Antibody variants against a Hyphomicrobiales acyl carrier protein

The target was acyl carrier protein from Hyphomicrobiales: MDKQADVISRLQAIFREELDLPNLQISPQSTPDDVDGWDSLATIRIVAAVEREFDREFEAAQIESIRSVADLISMIAA

The starting antibody Fv, with its heavy chain (HC) and light chain (LC) each numbered sequentially, was: VH: QVQLVQSGAEVKKPGASVKVSCKASGYTFTSGRLNWVRQAPGQGLEWMGEIIPKFDIAYYDEKFQGRVTMTRDTSISTAYMELSRLRSDDTAVYYCARVGNPGNKNFDYWGQGTTVTVSS VL: DIQMTQSPSFLSASVGDRVTITCRASQSIKDYLAWYQQKPEKAPKRLIYKASTLDSGVPSRFSGSGSGTEFTLTISSLQPEDFATYYCQQDRTYPLTFGQGTKLEIK

This is the structural model for those sequences.
């Protein structure tokens, strides 16, 4: 059973590392407009880390459709 | 075919709570996202929040924060929206709606709606 | 929050007319816009998403265009079943927001 805090806390750790923002707080509503340094290149690094962390493999079309943390959570849930 | 079937109409007094259910079929419930949208009589549509059923992760419009709780029971593919401390301006039709297409935050299937009337 | 403003709020037209409904966003939403049709006492039905992509089963007389802050829904030849209220919705960012609606009535 995946717990809510577990998924969000694991994603937060990835975002902190990939964006070099050790105090960053994220929520499902967080977007590239809200988070410093979350651009298209950062998205690629974040997705790679998510694939490793959650043992997943995402298609390019899925990656291109990411516009929020909720999108990432939903991709992990699928 | 995808279908969202909601619970029946409710009449409540101010200060009470209401819990509306939305039973999903025709798709894998735990792979999706469900939203709640309400519509007051003669008014437009108002987004309330979203739940990601697999992880029981919900987030709400600020105006409902503290009064709304969105939950689900994955064993029966059912989502719930509970609104507490009801007041007369909470009288509305409440819809559950499914996010369609990857990356979208818009809704391809809607429940039939649940009328909640709050009157003294 | 991104405000969505539709115009006109009310439109009277005849069967066969070409009608255009406009939706404006208070800031850029790129092409993250959907259009819904709602008939009385029914749930909304999605017509268009991503500004211009027609949903499955929607007649080709419906089309959408625009990007950034200004969008249009066009019905090229109005049919009797098209009399309804139309809503736009931005889906770029939370909270998700809708236009106030455009009621399309028969003249």
């Amino acid at each position: 059973m995946d717990k809510q805090a577990d998924v969000i806390s694991r994603l937060q750790a990835i975002f902190r590392e990939e964006l070099d923002l050790p105090n960053l707080q994220i929520s499902p509503q967080s977007t590239p407009d809200d988070v410093d340094g979350w651009d298209s290149l950062a998205t690629i690094r974040i997705v790679a880390a998510v694939e490793r962390e959650f043992d997943r493999e995402f298609e390019a079309a899925q990656i291109e459709s990411i516009r929020s943390v909720a999108d990432l959570i939903s991709m992990i849930a699928a | 075919q995808v279908q969202l079937v909601q619970s029946g109409a409710e009449v409540k007094k101010p200060g009470a709570s209401v819990k509306v259910s939305c039973k999903a079929s025709g798709y894998t419930f735990t792979s999706g996202r469900l939203n709640w949208v309400r519509q007051a009589p003669g008014q437009g549509l108002e987004w309330m929040g979203e739940i990601i059923p697999k992880f029981d992760i919900a987030y709400y419009d600020e105006k409902f924060q503290g009064r709304v709780t969105m939950t689900r029971d994955t064993s029966i593919s059912t989502a719930y929206m509970e609104l507490s401390r009801l007041r007369s301006d909470d009288t509305a039709v409440y819809y559950c709606a499914r996010v369609g297409n990857p990356g979208n935050k818009n809704f391809d299937y809607w429940g039939q709606g649940t009328t909640v009337t709050v009157s003294s | 929050d991104i405000q969505m403003t539709q115009s006109p709020s009310f439109l009277s037209a005849s069967v066969g007319d070409r009608v255009t409904i406009t939706c404006r966003a208070s800031q850029s939403i790129k092409d993250y816009l959907a259009w819904y049709q709602q008939k009385p006492e029914k749930a909304p039905k999605r017509l268009i998403y991503k500004a211009s992509t027609l949903d499955s089963g929607v007649p080709s007389r419906f089309s959408g265009s625009g990007s950034g802050t200004e969008f249009t829904l066009t019905i090229s030849s109005l049919q009797p079943e098209d009399f309804a209220t139309y809503y736009c919705q931005q889906d770029r960012t939370y909270p998700l927001t809708f236009g106030q609606g455009t009621k399309l009535e028969i003249k």

All structures and binding effects described here were predicted by computation, and none was measured.

The first mutant was HC p.Phe55Tyr, and predicted affinity fell sharply against the starting design, our incumbent. In CDR-H2, Phe55 had nestled against Val7, Ile73, Ile76 and Ala77 on the target's helices. Tyrosine added only a hydroxyl, yet no reliable binding pose emerged, perhaps because this greasy patch offered a polar group neither room nor a partner.

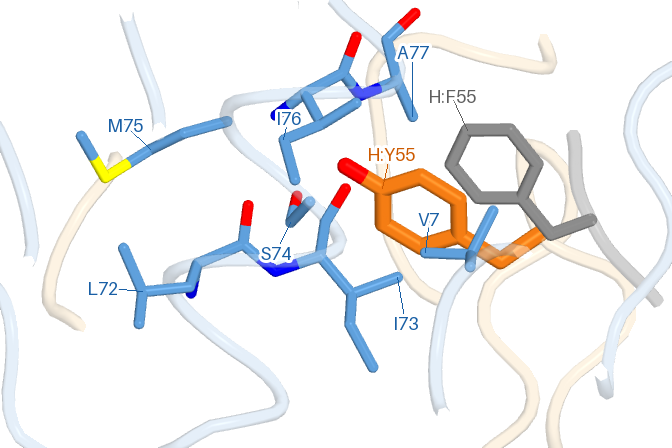
HC p.Phe55Tyr overlaid on the incumbent's pose, with the old side chain gray, the new one orange, and target residues including Val7, Ile73 and Ile76 blue. In every panel, a dashed line is a polar contact in that particular model; a bond that most other predictions lack is treated as absent in the text.

With HC p.Asn104Tyr + p.Lys105Asn, in CDR-H3, predicted affinity fell steeply. Asn104 had only grazed target Arg67. Lys105, although near that like charge, had formed a hydrogen bond to target Ser68 and a salt bridge to Asp71. Losing the bridge was a plausible cost, but the mutant's pose was uncertain and neither replacement was tested alone.

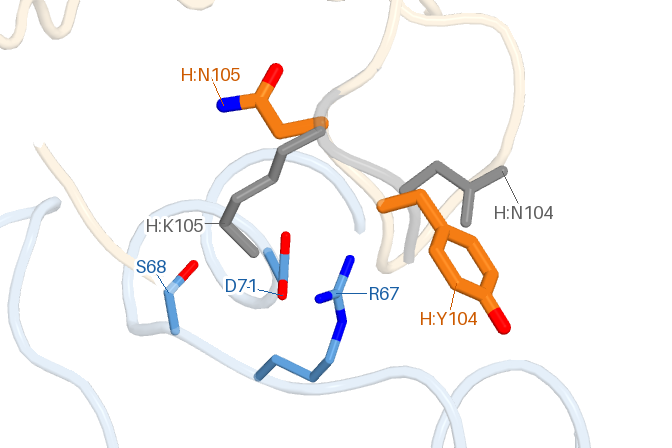
HC p.Asn104Tyr + p.Lys105Asn on the incumbent's pose, beside target Arg67, Ser68 and Asp71.

HC p.Ile57His brought a large fall in predicted affinity. This CDR-H2 isoleucine had lain against target Ile8, Pro28 and Ile73. The mutant could not be placed confidently, and a flat, polar ring probably suited those hydrocarbon neighbors poorly.

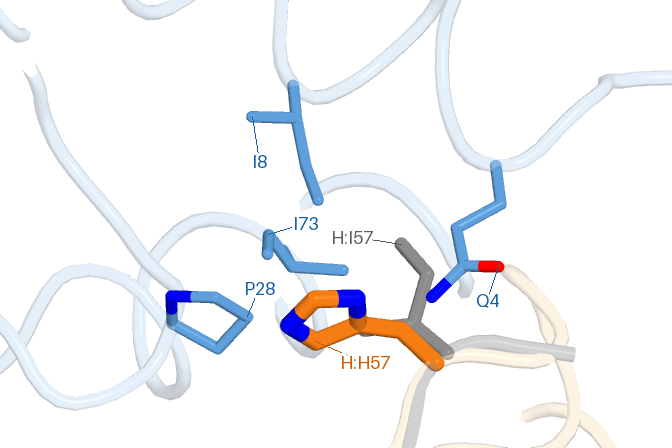
HC p.Ile57His on the incumbent's pose, among target Gln4, Ile8, Pro28 and Ile73.

Next door, HC p.Ala58Leu sent predicted affinity far below the incumbent's. Alanine had made no lasting contact with the target, and the mutant had no dependable pose, so contacts did not explain the result.

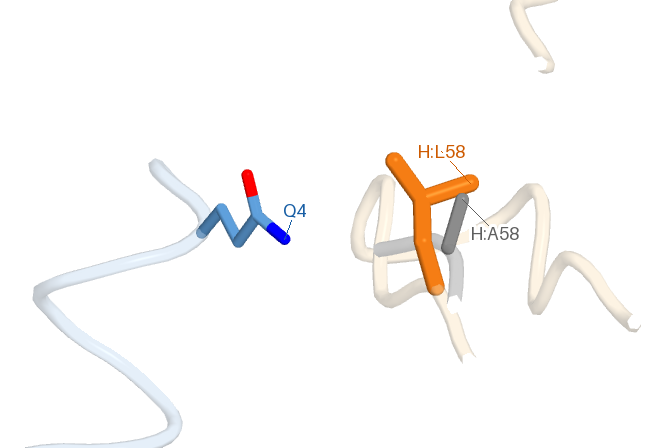
HC p.Ala58Leu on the incumbent's pose, with target Gln4.

For LC p.Asp91Tyr, in CDR-L3, predicted affinity fell a long way. Asp91 had shared a backbone hydrogen bond with target Arg67. Such a bond could in principle survive a side-chain swap, so the bulky ring or the lost negative charge may have mattered, though the modelled complex was too uncertain to tell.

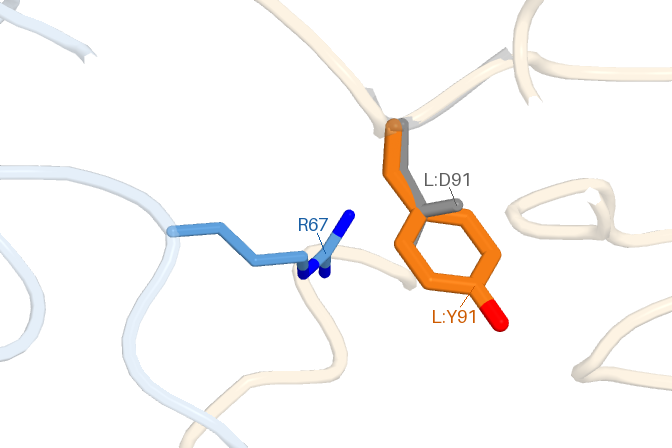
LC p.Asp91Tyr on the incumbent's pose, beside target Arg67.

The next mutant combined HC p.Ile57Leu + LC p.Tyr94Thr, and its predicted affinity fell heavily. HC Ile57 had touched target Ile8, Pro28 and Ile73, while LC Tyr94 had leaned on target Gln29. One replacement moved a branch point and the other removed a ring. No convincing pose resulted, and either could have been responsible.

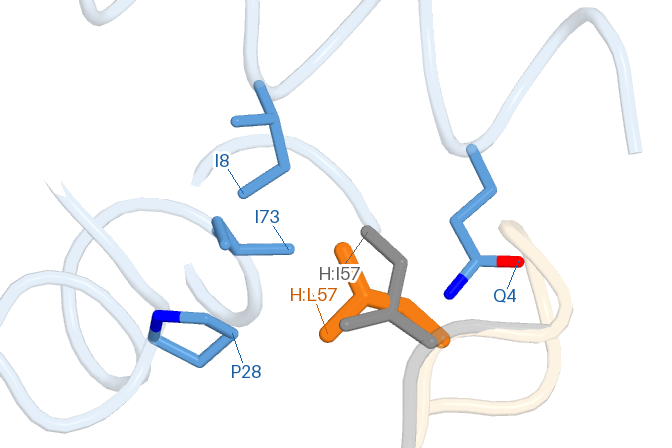
HC p.Ile57Leu with target Gln4, Ile8, Pro28 and Ile73.

With HC p.Gly103Leu + p.Asn104His, predicted affinity fell, though less drastically. Gly103 had made a backbone hydrogen bond with target Arg67, which Asn104 merely brushed. Both replacements added bulk to CDR-H3, but without a trustworthy pose the cause stayed open.

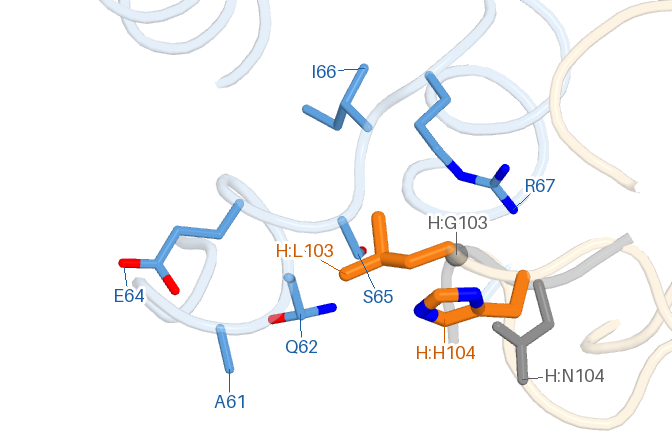
HC p.Gly103Leu + p.Asn104His on the incumbent's pose, near target Gln62, Ser65, Ile66 and Arg67.

HC p.Ile52Tyr produced a steep fall in predicted affinity. From CDR-H2, Ile52 had rested on Ala70 and Ile73, one turn apart on a target helix. The mutant found no clear placement, suggesting that a long aromatic side chain did not fit that space.

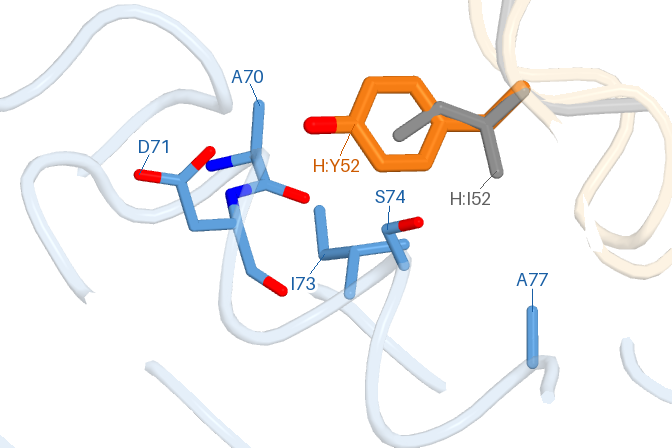
HC p.Ile52Tyr on the incumbent's pose, facing target Ala70, Ile73 and Ser74.

HC p.Ile57Leu + p.Tyr59His left predicted affinity essentially unchanged, and the incumbent stayed. Leu57 kept the contacts with target Ile8, Pro28 and Ile73 and added Gln4. His59 held on to target Pro28 and Gln29 but lost Ala70. Target Gln29 gained a hydrogen bond with His59 and a backbone one with HC Tyr60. Leucine was therefore tolerable in this company, which cast suspicion on LC p.Tyr94Thr in the earlier pair without proving the case.

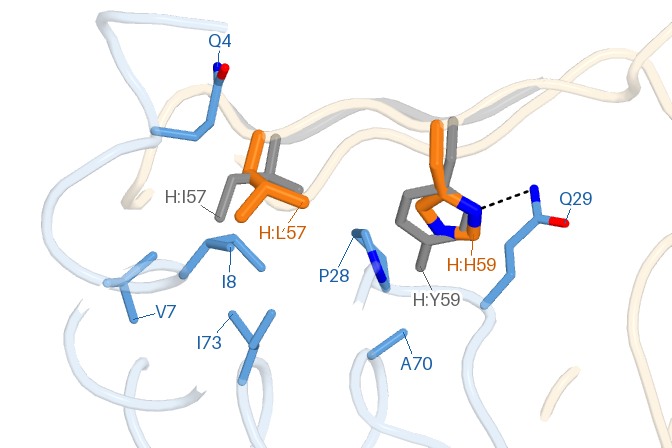
HC p.Ile57Leu + p.Tyr59His with target Gln4, Ile8, Pro28, Gln29, Ala70 and Ile73.

Then came HC p.Lys54Val, for which predicted affinity fell sharply. This CDR-H2 lysine had lain against target Ala77 and hydrogen-bonded to its backbone at the end of the helix. Valine, short and without a side-chain donor, presumably could not do the same, although its pose was unresolved.

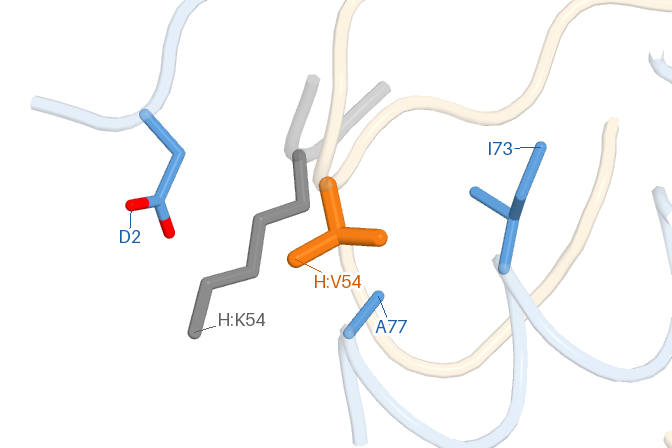
HC p.Lys54Val on the incumbent's pose, with target Asp2, Ile73 and Ala77.

With HC p.Asn101Glu + LC p.Arg92Trp, predicted affinity rose sharply, and this mutant became the incumbent. LC Arg92 had formed a salt bridge with target Asp33. Trp92 instead lay against target Arg67 and made a backbone hydrogen bond with it. Elsewhere, HC Ile52 gained contact with target Ser74, and LC Tyr94 let go of target Gln29. An electron-rich indole was plausibly a better neighbor for the target's arginine than another positive charge. HC position 101 had no stable contact before or after, but glutamate might have helped through its charge or the shape of CDR-H3, so the credit belonged to the pair.

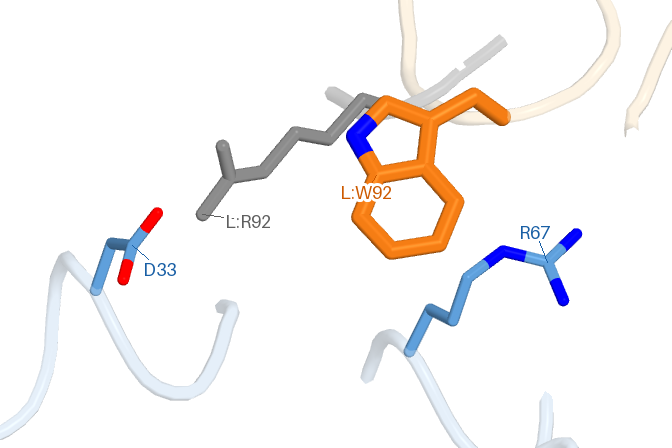
LC p.Arg92Trp with target Asp33 and Arg67.

On that background, HC p.Asp56Gly gave a rise in predicted affinity and was carried forward into a new incumbent. Aspartate had scarcely reached target Gln4, whereas glycine made a backbone hydrogen bond with it. Glycine's conformational freedom may have let CDR-H2 settle closer.

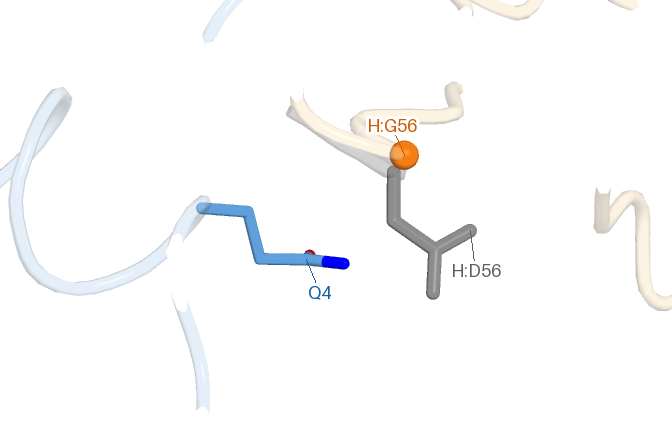
HC p.Asp56Gly beside target Gln4.

HC p.Tyr59Asp made predicted affinity fall far below that incumbent's. Aspartate still touched target Pro28 and Gln29 and added a hydrogen bond to Gln29, but lost Ala70. Histidine had made the same trade in a mutant that held level, so these contacts alone did not explain the fall. The position may have needed a ring, or tolerated negative charge poorly.

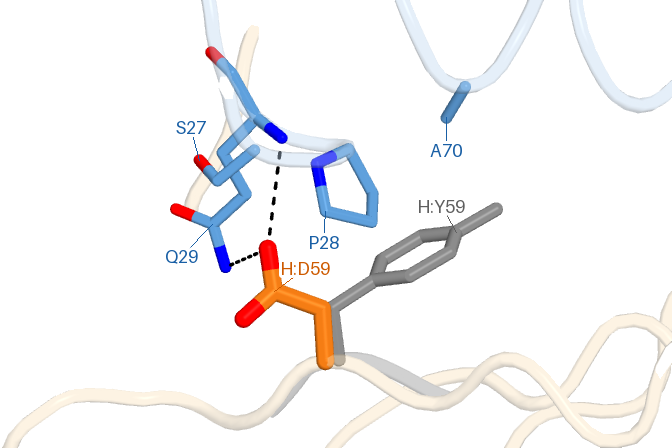
HC p.Tyr59Asp with target Ser27, Pro28, Gln29 and Ala70.

For HC p.Gly103Leu + LC p.Asp31Glu, predicted affinity held about steady, and neither replacement was kept. Leu103 preserved the backbone bond with target Arg67 and reached target Gln62, Ser65, Ile66, Asp71 and Met75. LC position 31, in CDR-L1, made no persistent contact in either form. Meanwhile HC Ile52 lost target Ser74, and LC Tyr32 lost a hydrogen bond to Arg67, which perhaps cancelled the added packing. Evidently leucine could be accommodated here, at least on this background.

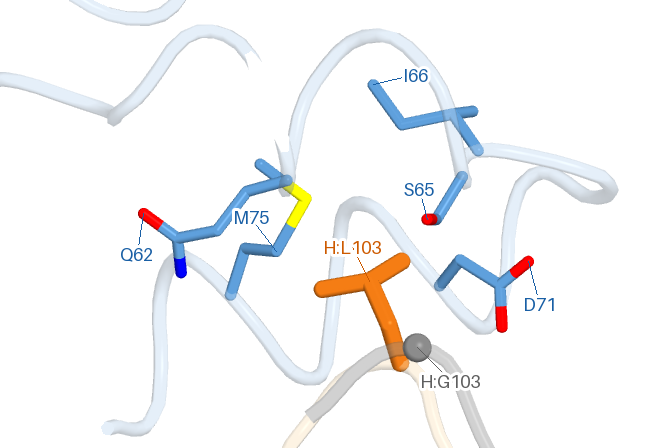
HC p.Gly103Leu among target Gln62, Ser65, Ile66, Asp71 and Met75.

HC p.Lys105Arg barely moved predicted affinity, so lysine stayed. Arginine kept the salt bridge to target Asp71, added a hydrogen bond to Ser68 and pressed against Arg67, while HC Phe55 picked up target Asp2. The like charge of Arg67 remained close by. The shared salt bridge seemed to matter more than the extra contacts.

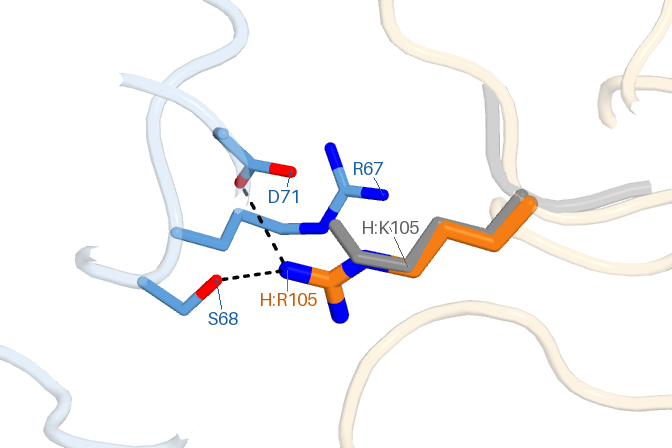
HC p.Lys105Arg with target Arg67, Ser68 and Asp71.

With HC p.Phe55Ser + p.Ile57Tyr, predicted affinity fell greatly. Phe55 had covered target Val7, Ile73, Ile76 and Ala77, and Ile57 had met target Gln4, Ile8, Pro28 and Ile73. The mutant had no reliable pose. Shrinking one side chain and enlarging the other, while making both more polar, probably spoiled the hydrophobic fit.

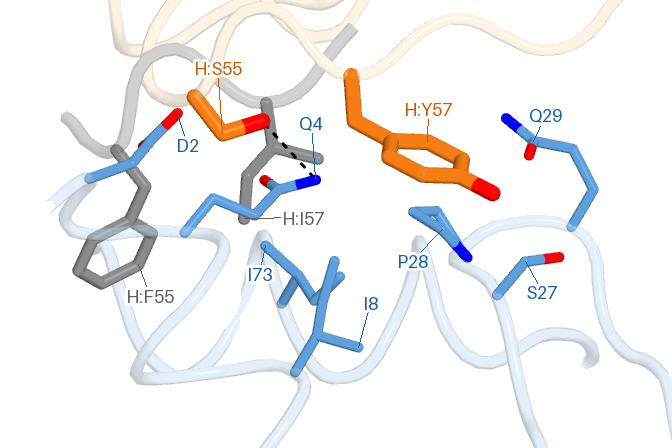
HC p.Phe55Ser + p.Ile57Tyr near target Gln4, Ile8, Pro28 and Ile73.

The best design overall carried HC p.Asp56Gly + HC p.Asn101Glu + LC p.Arg92Trp, with predicted affinity far above the start: VH: QVQLVQSGAEVKKPGASVKVSCKASGYTFTSGRLNWVRQAPGQGLEWMGEIIPKFGIAYYDEKFQGRVTMTRDTSISTAYMELSRLRSDDTAVYYCARVGEPGNKNFDYWGQGTTVTVSS VL: DIQMTQSPSFLSASVGDRVTITCRASQSIKDYLAWYQQKPEKAPKRLIYKASTLDSGVPSRFSGSGSGTEFTLTISSLQPEDFATYYCQQDWTYPLTFGQGTKLEIK

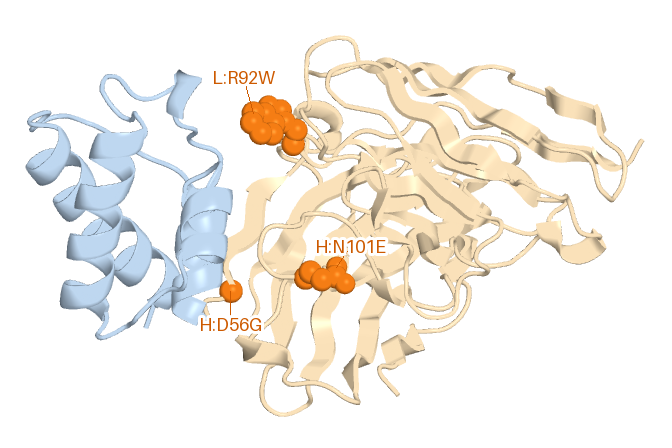
The final complex, with the target pale blue, the binder pale orange and side chains that differ from the start as orange spheres.

So what did this target want? The predictions favored a closely fitted hydrophobic CDR-H2, with HC Ile52, Phe55 and an aliphatic residue at 57 covering the helical patch around target Ile73. Alongside them, they favored lysine at HC 54, a small alanine at 58, an uncharged ring at 59 against target Pro28 and Gln29, and glycine at HC 56 for a backbone bond with target Gln4.

On the polar side, they favored positive partners for target Asp71, supplied by HC Arg33 and either lysine or arginine at HC 105. Target Arg67 was best served by backbone bonds with HC Gly103, LC Asp91 and LC Trp92, and by the rings of LC Tyr32 and Trp92, the latter tested only with HC Glu101. LC Tyr94 ended up against target Ser68 and Ala70.

The predictions argued against polar groups in the hydrophobic patch, extra bulk at HC 52, HC 58 or LC 91, valine at HC 54 and aspartate at HC 59. Additional contacts alone were no guarantee that predicted affinity would rise.